# Nanobody variants against an AAA domain-containing protein

The binder covers a largely helical patch on an AAA domain-containing protein from Actinomycetota. Leucines and a phenylalanine make part of this surface nonpolar, while arginines, a glutamate and a histidine offer charged and polar groups. The binder is a nanobody, a single antibody domain with three binding loops, CDR1 to CDR3. All structures and binding outcomes described here are computed by a predictive model rather than measured.

Target sequence: MPRVIAVANQKGGVGKTTTSINTAAALAQLGLRVLLIDIDPQANATSGLGIDVRSLDSSVLDVLIDDAPLAECLCTTEIEGLQVAPSNLRLADAEMTMYSMLARETRLKNAVDAVVGRFDYVIIDCPPSLGLLTLNALCAAREVLIPIQCEYFALEGVGQLLENVLRIRRSGLNATLEVSSIVCVMYDARTNLAEEVVNEIRQHFGSTVLNTVVPRNIKLSESPKYGMPIITYDPMSRGAIAYTDVAREVHNGS

Starting nanobody sequence: QLQLVETGGGLVKPGGSLRLSCVVSGFTVNNYLMAWVRQAPGKELEWVSSIMAVFGVTYYEDSVKGRFTISTDNAKNTLYLQMSSLKPEDTAVYYCARESIGSRDVDYWGQGTQVTVSS

Here is the predicted structure of the unmutated complex.
């Protein structure tokens, strides 16, 4: 019923969290009900939306470890229609505990299933690893959105992510899981290299690659420092326009 | 024009081996997600194995792990399925397929090759 989308890439620094925050905010701005789940122990999506992790009584940690209802940890944001299930720095330690727990791969899925009627979209910001936290996100999601940076070695780590998607889908843990969207990010139109990388990505992935390309934009790196999505921080920036177009493309591709 | 042509099927006794081949024309086999899909009489399609060689990706259905090996030969633009320790339940028509990345959709099918495992 809602679209549950995991934002994943094993390569660090490729705009995963920026894409999670700004796609979620742009979808909410379209009038949709959006939940952003931050399961990255670094909590960058949580803090990037102005939520102080140290002030929280509950988080995704309590959901994954103590079976707390997901609805009990939700935070509002300044974007109407956007709520956050915040992360916790202790998720890294909790991940080790989860390996000995029953249903260790599906704990997030079970929590999300209890709230699906409240949202049109659930966006999950994954850590850059393929550990149990990312596995929980992939089991909960129907779709994977992969941001790929338009630079040398753009496709590093994509094979391992694809292998895990296939394993999860074929094993029955999540038979419907698919890579639905690839977004090329940090595009520098001033160079031929960026265009060559986008063309290479489209050769391998075809129509899965979004038409919208997110340009390199200093405003995108600035906005999380102020706890704001780009559409609030600088609505006229190239980054804001691009993520609005990403959200429209994701939504219309449903 | 795009074609997938399977060969190598046949009758084999339980415990035996076969190698299926799929000669591909119209695209480079290593660059796409390729699969072997089988259909036993009266049964639904079953994805046996997948490969996307450019990314080093392979997948095997649990009942064939350790017995079947998927591979490509880029020089011949050919997909292979090496089958060993064959069982009667492996009896099926085996199709070579090019899958859509990350989904169940199939872009192109071969015509299939029959594998029969019986005494």
């Amino acid at each position: 019923m809602p679209r549950v989308i995991a934002v994943a890439n094993q390569k660090g620094g490729v705009g995963k969290t920026t894409t999670s925050i700004n796609t979620a905010a742009a979808l909410a701005q379209l009038g949709l009900r959006v939940l952003l789940i931050d399961i990255d122990p670094q909590a960058n999506a949580t803090s990037g939306l102005g939520i102080d992790v140290r002030s929280l009584d509950s988080s995704v940690l309590d959901v994954l470890i103590d079976d707390a209802p997901l609805a009990e940890c939700l935070c509002t944001t300044e974007i109407e229609g956007l709520q956050v299930a915040p992360s916790n720095l202790r998720l890294a330690d909790a991940e080790m505990t989860m390996y000995s727990m029953l249903a260790r791969e599906t704990r997030l899925k079970n929590a999300v299933d209890a709230v699906v009627g409240r949202f049109d979209y659930v966006i999950i910001d994954c850590p850059p690893s393929l550990g149990l936290l990312t596995l929980n996100a992939l089991c909960a999601a129907r779709e994977v959105l992969i941001p790929i940076q338009c630079e040398y070695f753009a496709l590093e780590g994509v094979g391992q992510l694809l292998e895990n998607v296939l394993r999860i889908r074929r094993s029955g843990l999540n038979a419907t899981l698919e890579v639905s969207s690839i977004v090329c990010v940090m595009y520098d139109a001033r160079t031929n290299l960026a265009e060559e990388v986008v063309n290479e990505i489209r050769q391998h992935f075809g129509s899965t690659v979004l038409n919208t390309v997110v340009p390199r934009n200093i405003k995108l790196s600035e906005s999380p420092k102020y706890g704001m999505p780009i559409i609030t921080y600088d609505p006229m920036s190239r980054g804001a326009i691009a993520y609005t177009d990403v959200a429209r493309e994701v939504h219309n591709g449903s | 024009q795009l074609q997938l042509v399977e060969t190598g099927g046949g009758l084999v006794k339980p415990g035996g081996s076969l190698r299926l081949s799929c000669v591909v024309s119209g695209f480079t086999v290593n660059n796409y997600l390729m699969a072997w899909v089988r259909q036993a009489p009266g049964k639904e399609l079953e994805w046996v194995s997948s490969i996307m060689a450019v990314f080093g990706v392979t997948y095997y259905e649990d009942s064939v792990k350790g017995r079947f090996t998927i591979s490509t030969d880029n020089a011949k633009n050919t997909l292979y399925l090496q089958m060993s320790s064959l069982k009667p339940e492996d009896t099926a028509v085996y199709y070579c397929a090019r899958e859509s990345i990350g989904s169940r959709d199939v872009d192109y099918w071969g015509q299939g090759t029959q594998v029969t495992v019986s005494s």

Residues are numbered sequentially along each chain, not by an antibody scheme. In the starting design, the binder's CDR1 rests on target Leu166 and His204, and CDR2 spreads over the helical surface. CDR3 reaches target Leu162, Arg169, Arg170 and Phe205. Each candidate makes one change to the working design, the best variant so far, and is compared with it.

## Threonine 58 to isoleucine

Binder Thr58, in CDR2, only grazes target Glu163. With isoleucine in its place, the candidate is predicted to bind better and becomes the working design.

Ile58 makes the same marginal contact, while binder Phe55 and Ile101 both lose their packing against target Leu162. These contacts do not explain the gain.

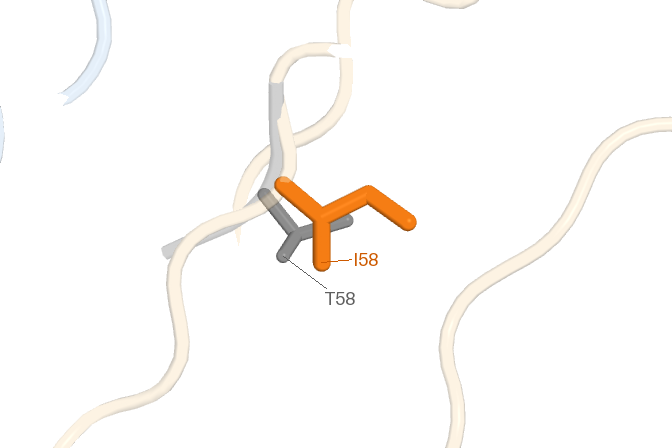
Threonine 58 to isoleucine, with the old side chain gray and the new one orange; target residues are blue in close-ups, though none is near enough to appear here. Dashes in these pictures mark polar contacts in a single prediction; only those that persist from model to model count as bonds in the text.

## Phenylalanine 55 to asparagine

This candidate puts asparagine in place of binder Phe55, a CDR2 residue lying against target Leu155, His204 and Phe205. Predicted affinity is far lower, and Phe55 stays.

The variant cannot be placed reliably on the target, so its contacts are unknown. A small polar amide is probably a poor substitute for a broad ring on this mostly nonpolar surface.

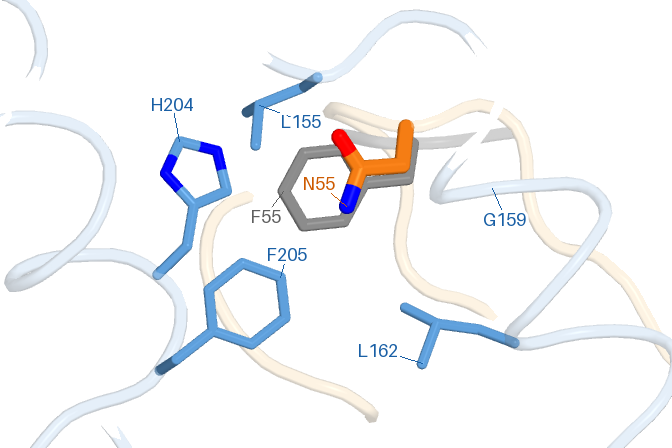
Phenylalanine 55 to asparagine, with target Leu155, Gly159, Leu162, His204 and Phe205.

## Isoleucine 101 to glutamate

In CDR3, binder Ile101 rests on target Val179 and Phe205. Changing it to glutamate is computed to be highly unfavorable, so the working design keeps isoleucine.

No dependable bound arrangement emerges. A likely cause is the cost of stripping water from a carboxylate to set it among hydrophobic side chains.

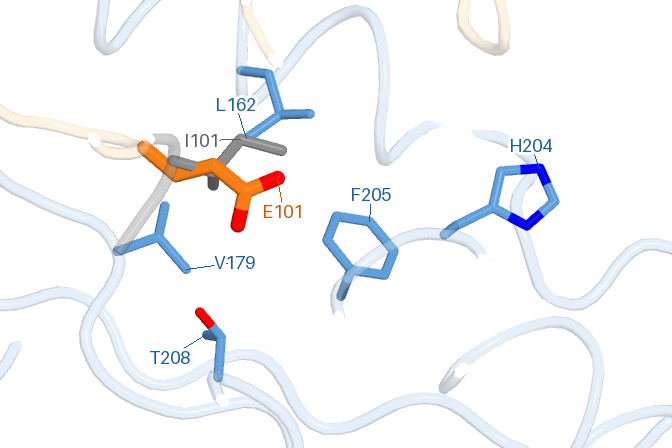
Isoleucine 101 to glutamate, with target Leu162, Val179, His204, Phe205 and Thr208.

## Glutamate 99 to arginine

Binder Glu99, also in CDR3, forms a salt bridge with target Arg170. The candidate with arginine here is predicted to bind far worse and is set aside.

Its position on the target is uncertain. Reversing the charge presumably replaces an attraction with repulsion between two arginines.

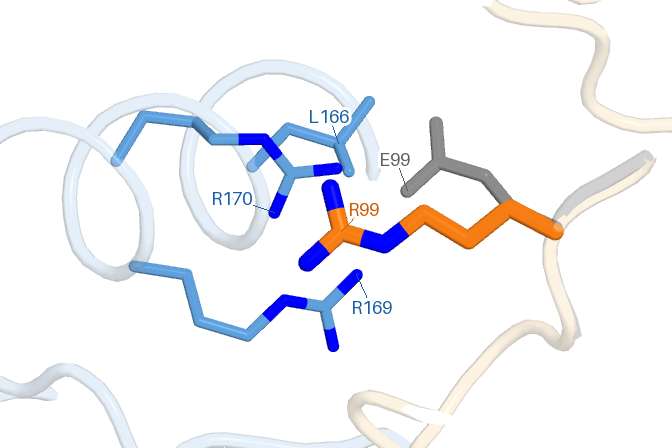
Glutamate 99 to arginine, laid onto the working design's pose, with target Leu166, Arg169 and Arg170.

## Glycine 102 to threonine

Binder Gly102 in CDR3 makes only faint contact with target Glu178, Val179 and Thr208. Threonine at this position is predicted to boost binding greatly, and the change is carried forward.

Thr102 forms a backbone-to-backbone hydrogen bond with target Val179, packs against Val179 and Thr208, and hydrogen bonds to Thr208. Its neighbors also engage: binder Ile101 regains target Leu162, binder Ser103 meets target Glu178, and binder Arg104 gains a backbone hydrogen bond to that glutamate. Threonine offers both a methyl and a hydroxyl, and its branched side chain may also steady the loop in a shape that fits the target.

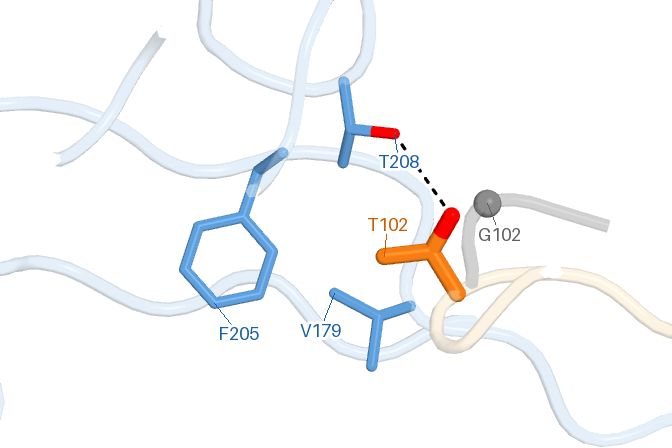
Glycine 102 to threonine, with target Val179, Phe205 and Thr208.

## Threonine 102 to serine

Serine removes the methyl group from binder Thr102, which packs against and hydrogen bonds with target Val179 and Thr208. The candidate is inferior by the score, and threonine remains.

Ser102 keeps both hydrogen bonds and the contact with Thr208 but no longer packs against Val179. Binder Arg104 also loses its backbone hydrogen bond to target Glu178. This suggests that the methyl contributes something the hydrogen bonds alone cannot supply.

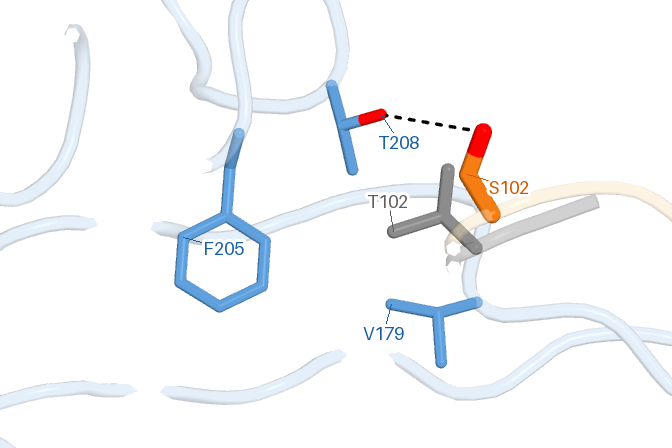
Threonine 102 to serine, with target Val179, Phe205 and Thr208.

## Glutamate 99 to glutamine

Here binder Glu99, the salt-bridge partner of target Arg170, becomes a neutral residue of nearly the same shape. The change is predicted to diminish binding sharply and is not kept.

Gln99 still reaches Arg170 through a hydrogen bond. Together with the arginine candidate, this points to the negative charge itself as the important feature at position 99.

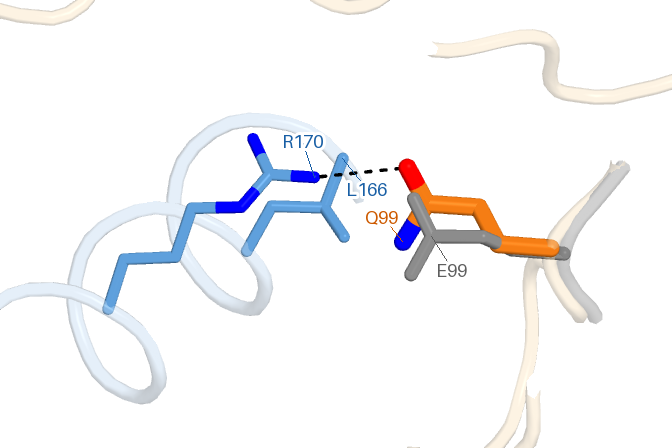
Glutamate 99 to glutamine, with target Leu166 and Arg170.

## Arginine 104 to glycine

Binder Arg104 in CDR3 lies against target Arg169, Thr176 and Glu178, making both a salt bridge and a backbone hydrogen bond with Glu178. Replacing it with glycine is computed to be favorable, and this candidate becomes the working design.

Gly104 merely brushes target Arg169, but binder Ile101 and Thr102 each gain a backbone hydrogen bond to that arginine. Meanwhile, binder Ile101 leaves target Phe205, binder Thr102 loses its hydrogen bond to target Thr208, and binder Ser103 eases away from target Glu178. Glycine may let the loop settle against Arg169 in a way that outweighs the lost contacts.

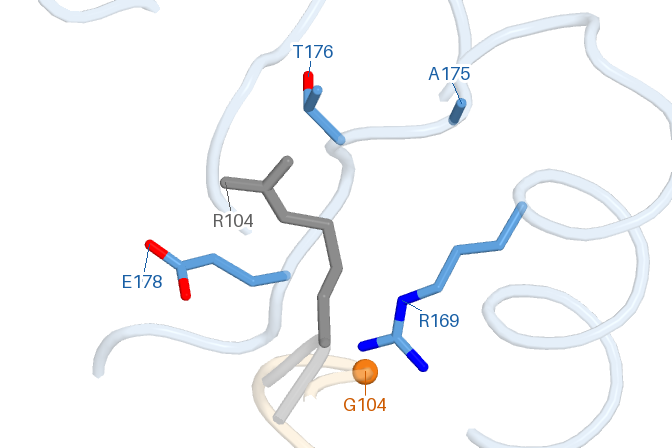
Arginine 104 to glycine, with target Arg169, Ala175, Thr176 and Glu178.

## Serine 103 to glycine

The adjacent binder residue, Ser103, lightly touches target Arg169 and Glu178. With glycine here, predicted affinity is much lower, so serine is retained.

Gly103 has the same faint contacts, but the backbone hydrogen bonds from binder Ile101 and Thr102 to target Arg169 disappear. Two consecutive glycines may leave the loop too flexible to hold that arrangement.

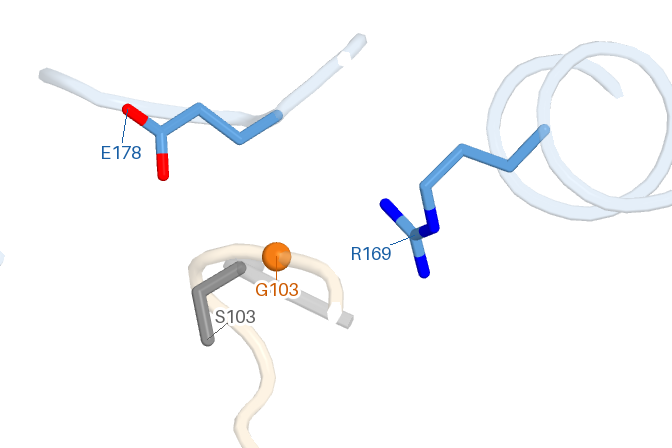
Serine 103 to glycine, with target Arg169 and Glu178.

## Threonine 102 to isoleucine

Binder Thr102 now makes backbone hydrogen bonds with target Arg169 and Val179 and sits against Val179 and Thr208. The candidate carrying isoleucine, also branched but larger and nonpolar, is predicted to bind worse and is dropped.

Ile102 preserves those interactions and adds target Phe205, while binder Ser103 regains packing with target Glu178. The contacts therefore do not explain the loss, though the site may suit threonine's smaller size or its hydroxyl.

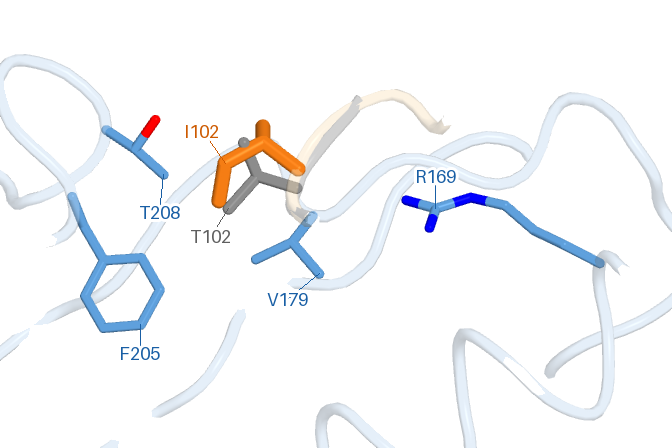
Threonine 102 to isoleucine, with target Arg169, Val179, Phe205 and Thr208.

## Isoleucine 58 to tyrosine

Tyrosine replaces binder Ile58, which skims target Glu163 and Arg167. Predicted affinity is essentially unchanged, and the working design keeps isoleucine.

Tyr58 makes a backbone hydrogen bond to target Glu163, with no evident benefit. This peripheral position seems to accommodate either bulky side chain.

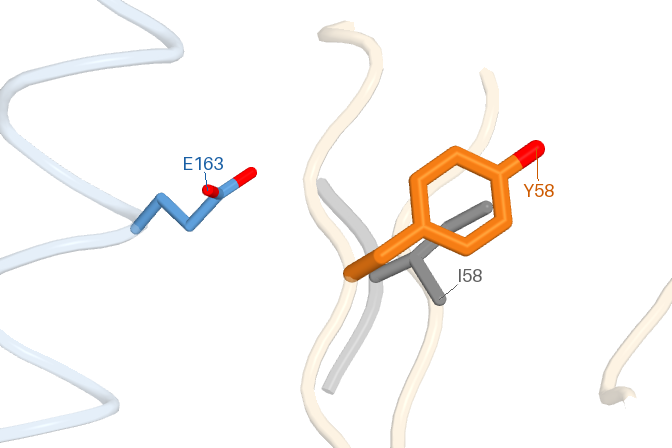
Isoleucine 58 to tyrosine, with target Glu163.

## Phenylalanine 55 to isoleucine

In the working design, binder Phe55 nestles among target Leu155, Leu162, His204 and Phe205. A change to isoleucine is predicted to diminish binding, and phenylalanine stays.

Ile55 loses those contacts and packs only against target Gly159. Hydrophobic character alone appears insufficient: like asparagine, isoleucine lacks the reach and flat face of the ring.

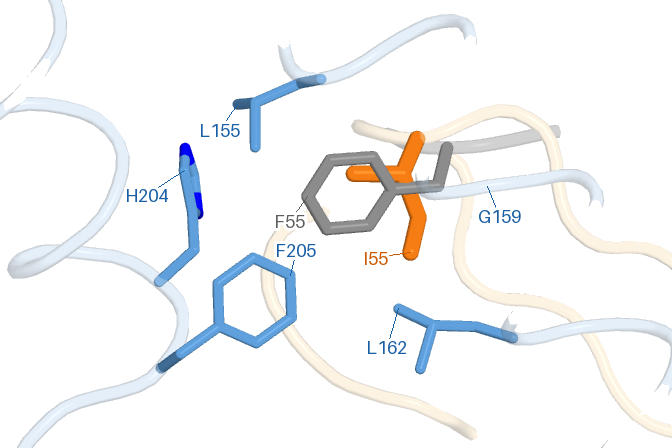
Phenylalanine 55 to isoleucine, with target Leu155, Gly159, Leu162, His204 and Phe205.

## Isoleucine 101 to glutamine

Binder Ile101 now contacts target Leu162 and makes a backbone hydrogen bond to target Arg169. Glutamine here is computed to be unfavorable and is not adopted.

Gln101 instead hydrogen bonds to the backbone of target His204 and leans on Phe205, while binder Leu33 loses its packing with target Leu166. As with glutamate, a polar group seems a poor exchange for a hydrocarbon side chain at this site.

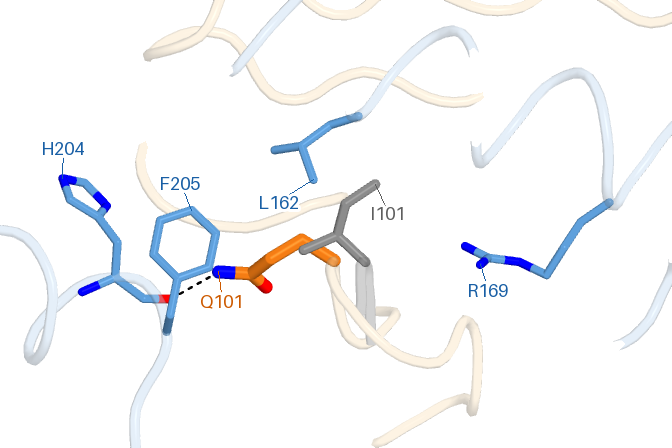
Isoleucine 101 to glutamine, with target Leu162, Arg169, His204 and Phe205.

## Glycine 104 to aspartate

This change places an acidic side chain at binder Gly104, which is just within reach of target Arg169. The candidate is predicted to bind worse, so glycine remains.

Asp104 only grazes target Arg169 and Ala175 and forms no salt bridge. Binder Ile101 and Thr102 lose their backbone hydrogen bonds to Arg169, although binder Ser103 gains one and Ile101 returns to target Phe205. Both aspartate and arginine at 104 may hinder a loop shape that glycine allows.

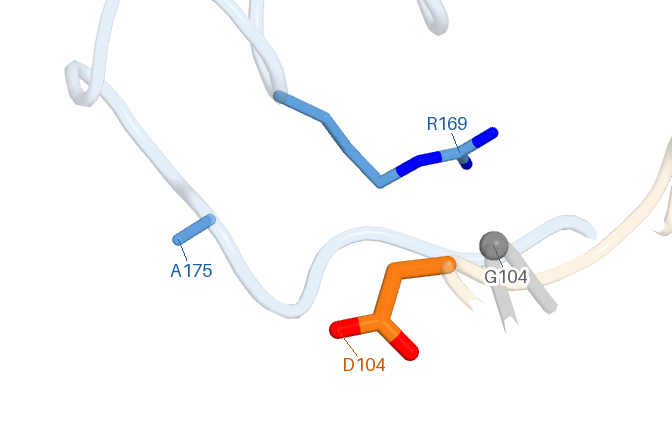
Glycine 104 to aspartate, with target Arg169 and Ala175.

## The final design and what the predictions favor

The best design combines threonine 58 to isoleucine, glycine 102 to threonine and arginine 104 to glycine. It is predicted to bind far better than the start, and its interface is modelled with confidence.

Final nanobody sequence: QLQLVETGGGLVKPGGSLRLSCVVSGFTVNNYLMAWVRQAPGKELEWVSSIMAVFGVIYYEDSVKGRFTISTDNAKNTLYLQMSSLKPEDTAVYYCARESITSGDVDYWGQGTQVTVSS

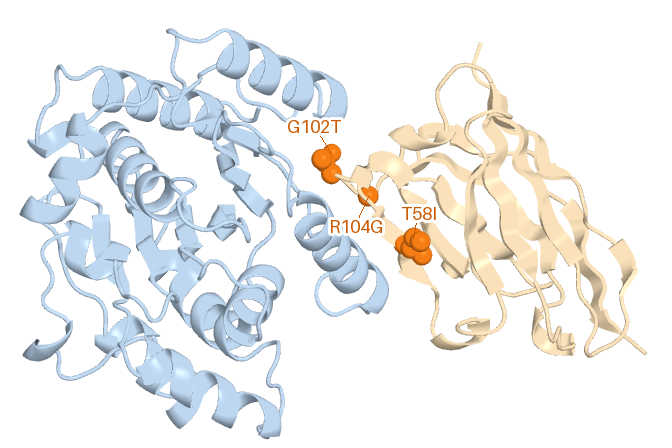
The whole final complex, with the target pale blue, the binder pale orange and the side chains that differ from the start as orange spheres.

The predictions favor a binder that covers the target's nonpolar patch and pairs an acid with target Arg170. That means an aromatic ring at binder position 55 against target Leu155, Leu162, His204 and Phe205, a hydrophobic isoleucine at 101, and glutamate at 99. Binder Leu33, Trp47, Val54, Val57 and Tyr59 supply further packing, though no candidate tests them.

In CDR3, the favored sequence is threonine at 102, serine at 103 and glycine at 104, with which the modelled loop makes backbone hydrogen bonds to target Arg169 and Val179. At binder position 58, isoleucine and tyrosine serve about equally well.

The predictions disfavor smaller side chains at 55, polar ones at 101, and a neutral or positive residue at 99. They also weigh against shrinking or enlarging Thr102, placing a second glycine at 103, or putting a charged side chain at 104, even one that forms a salt bridge.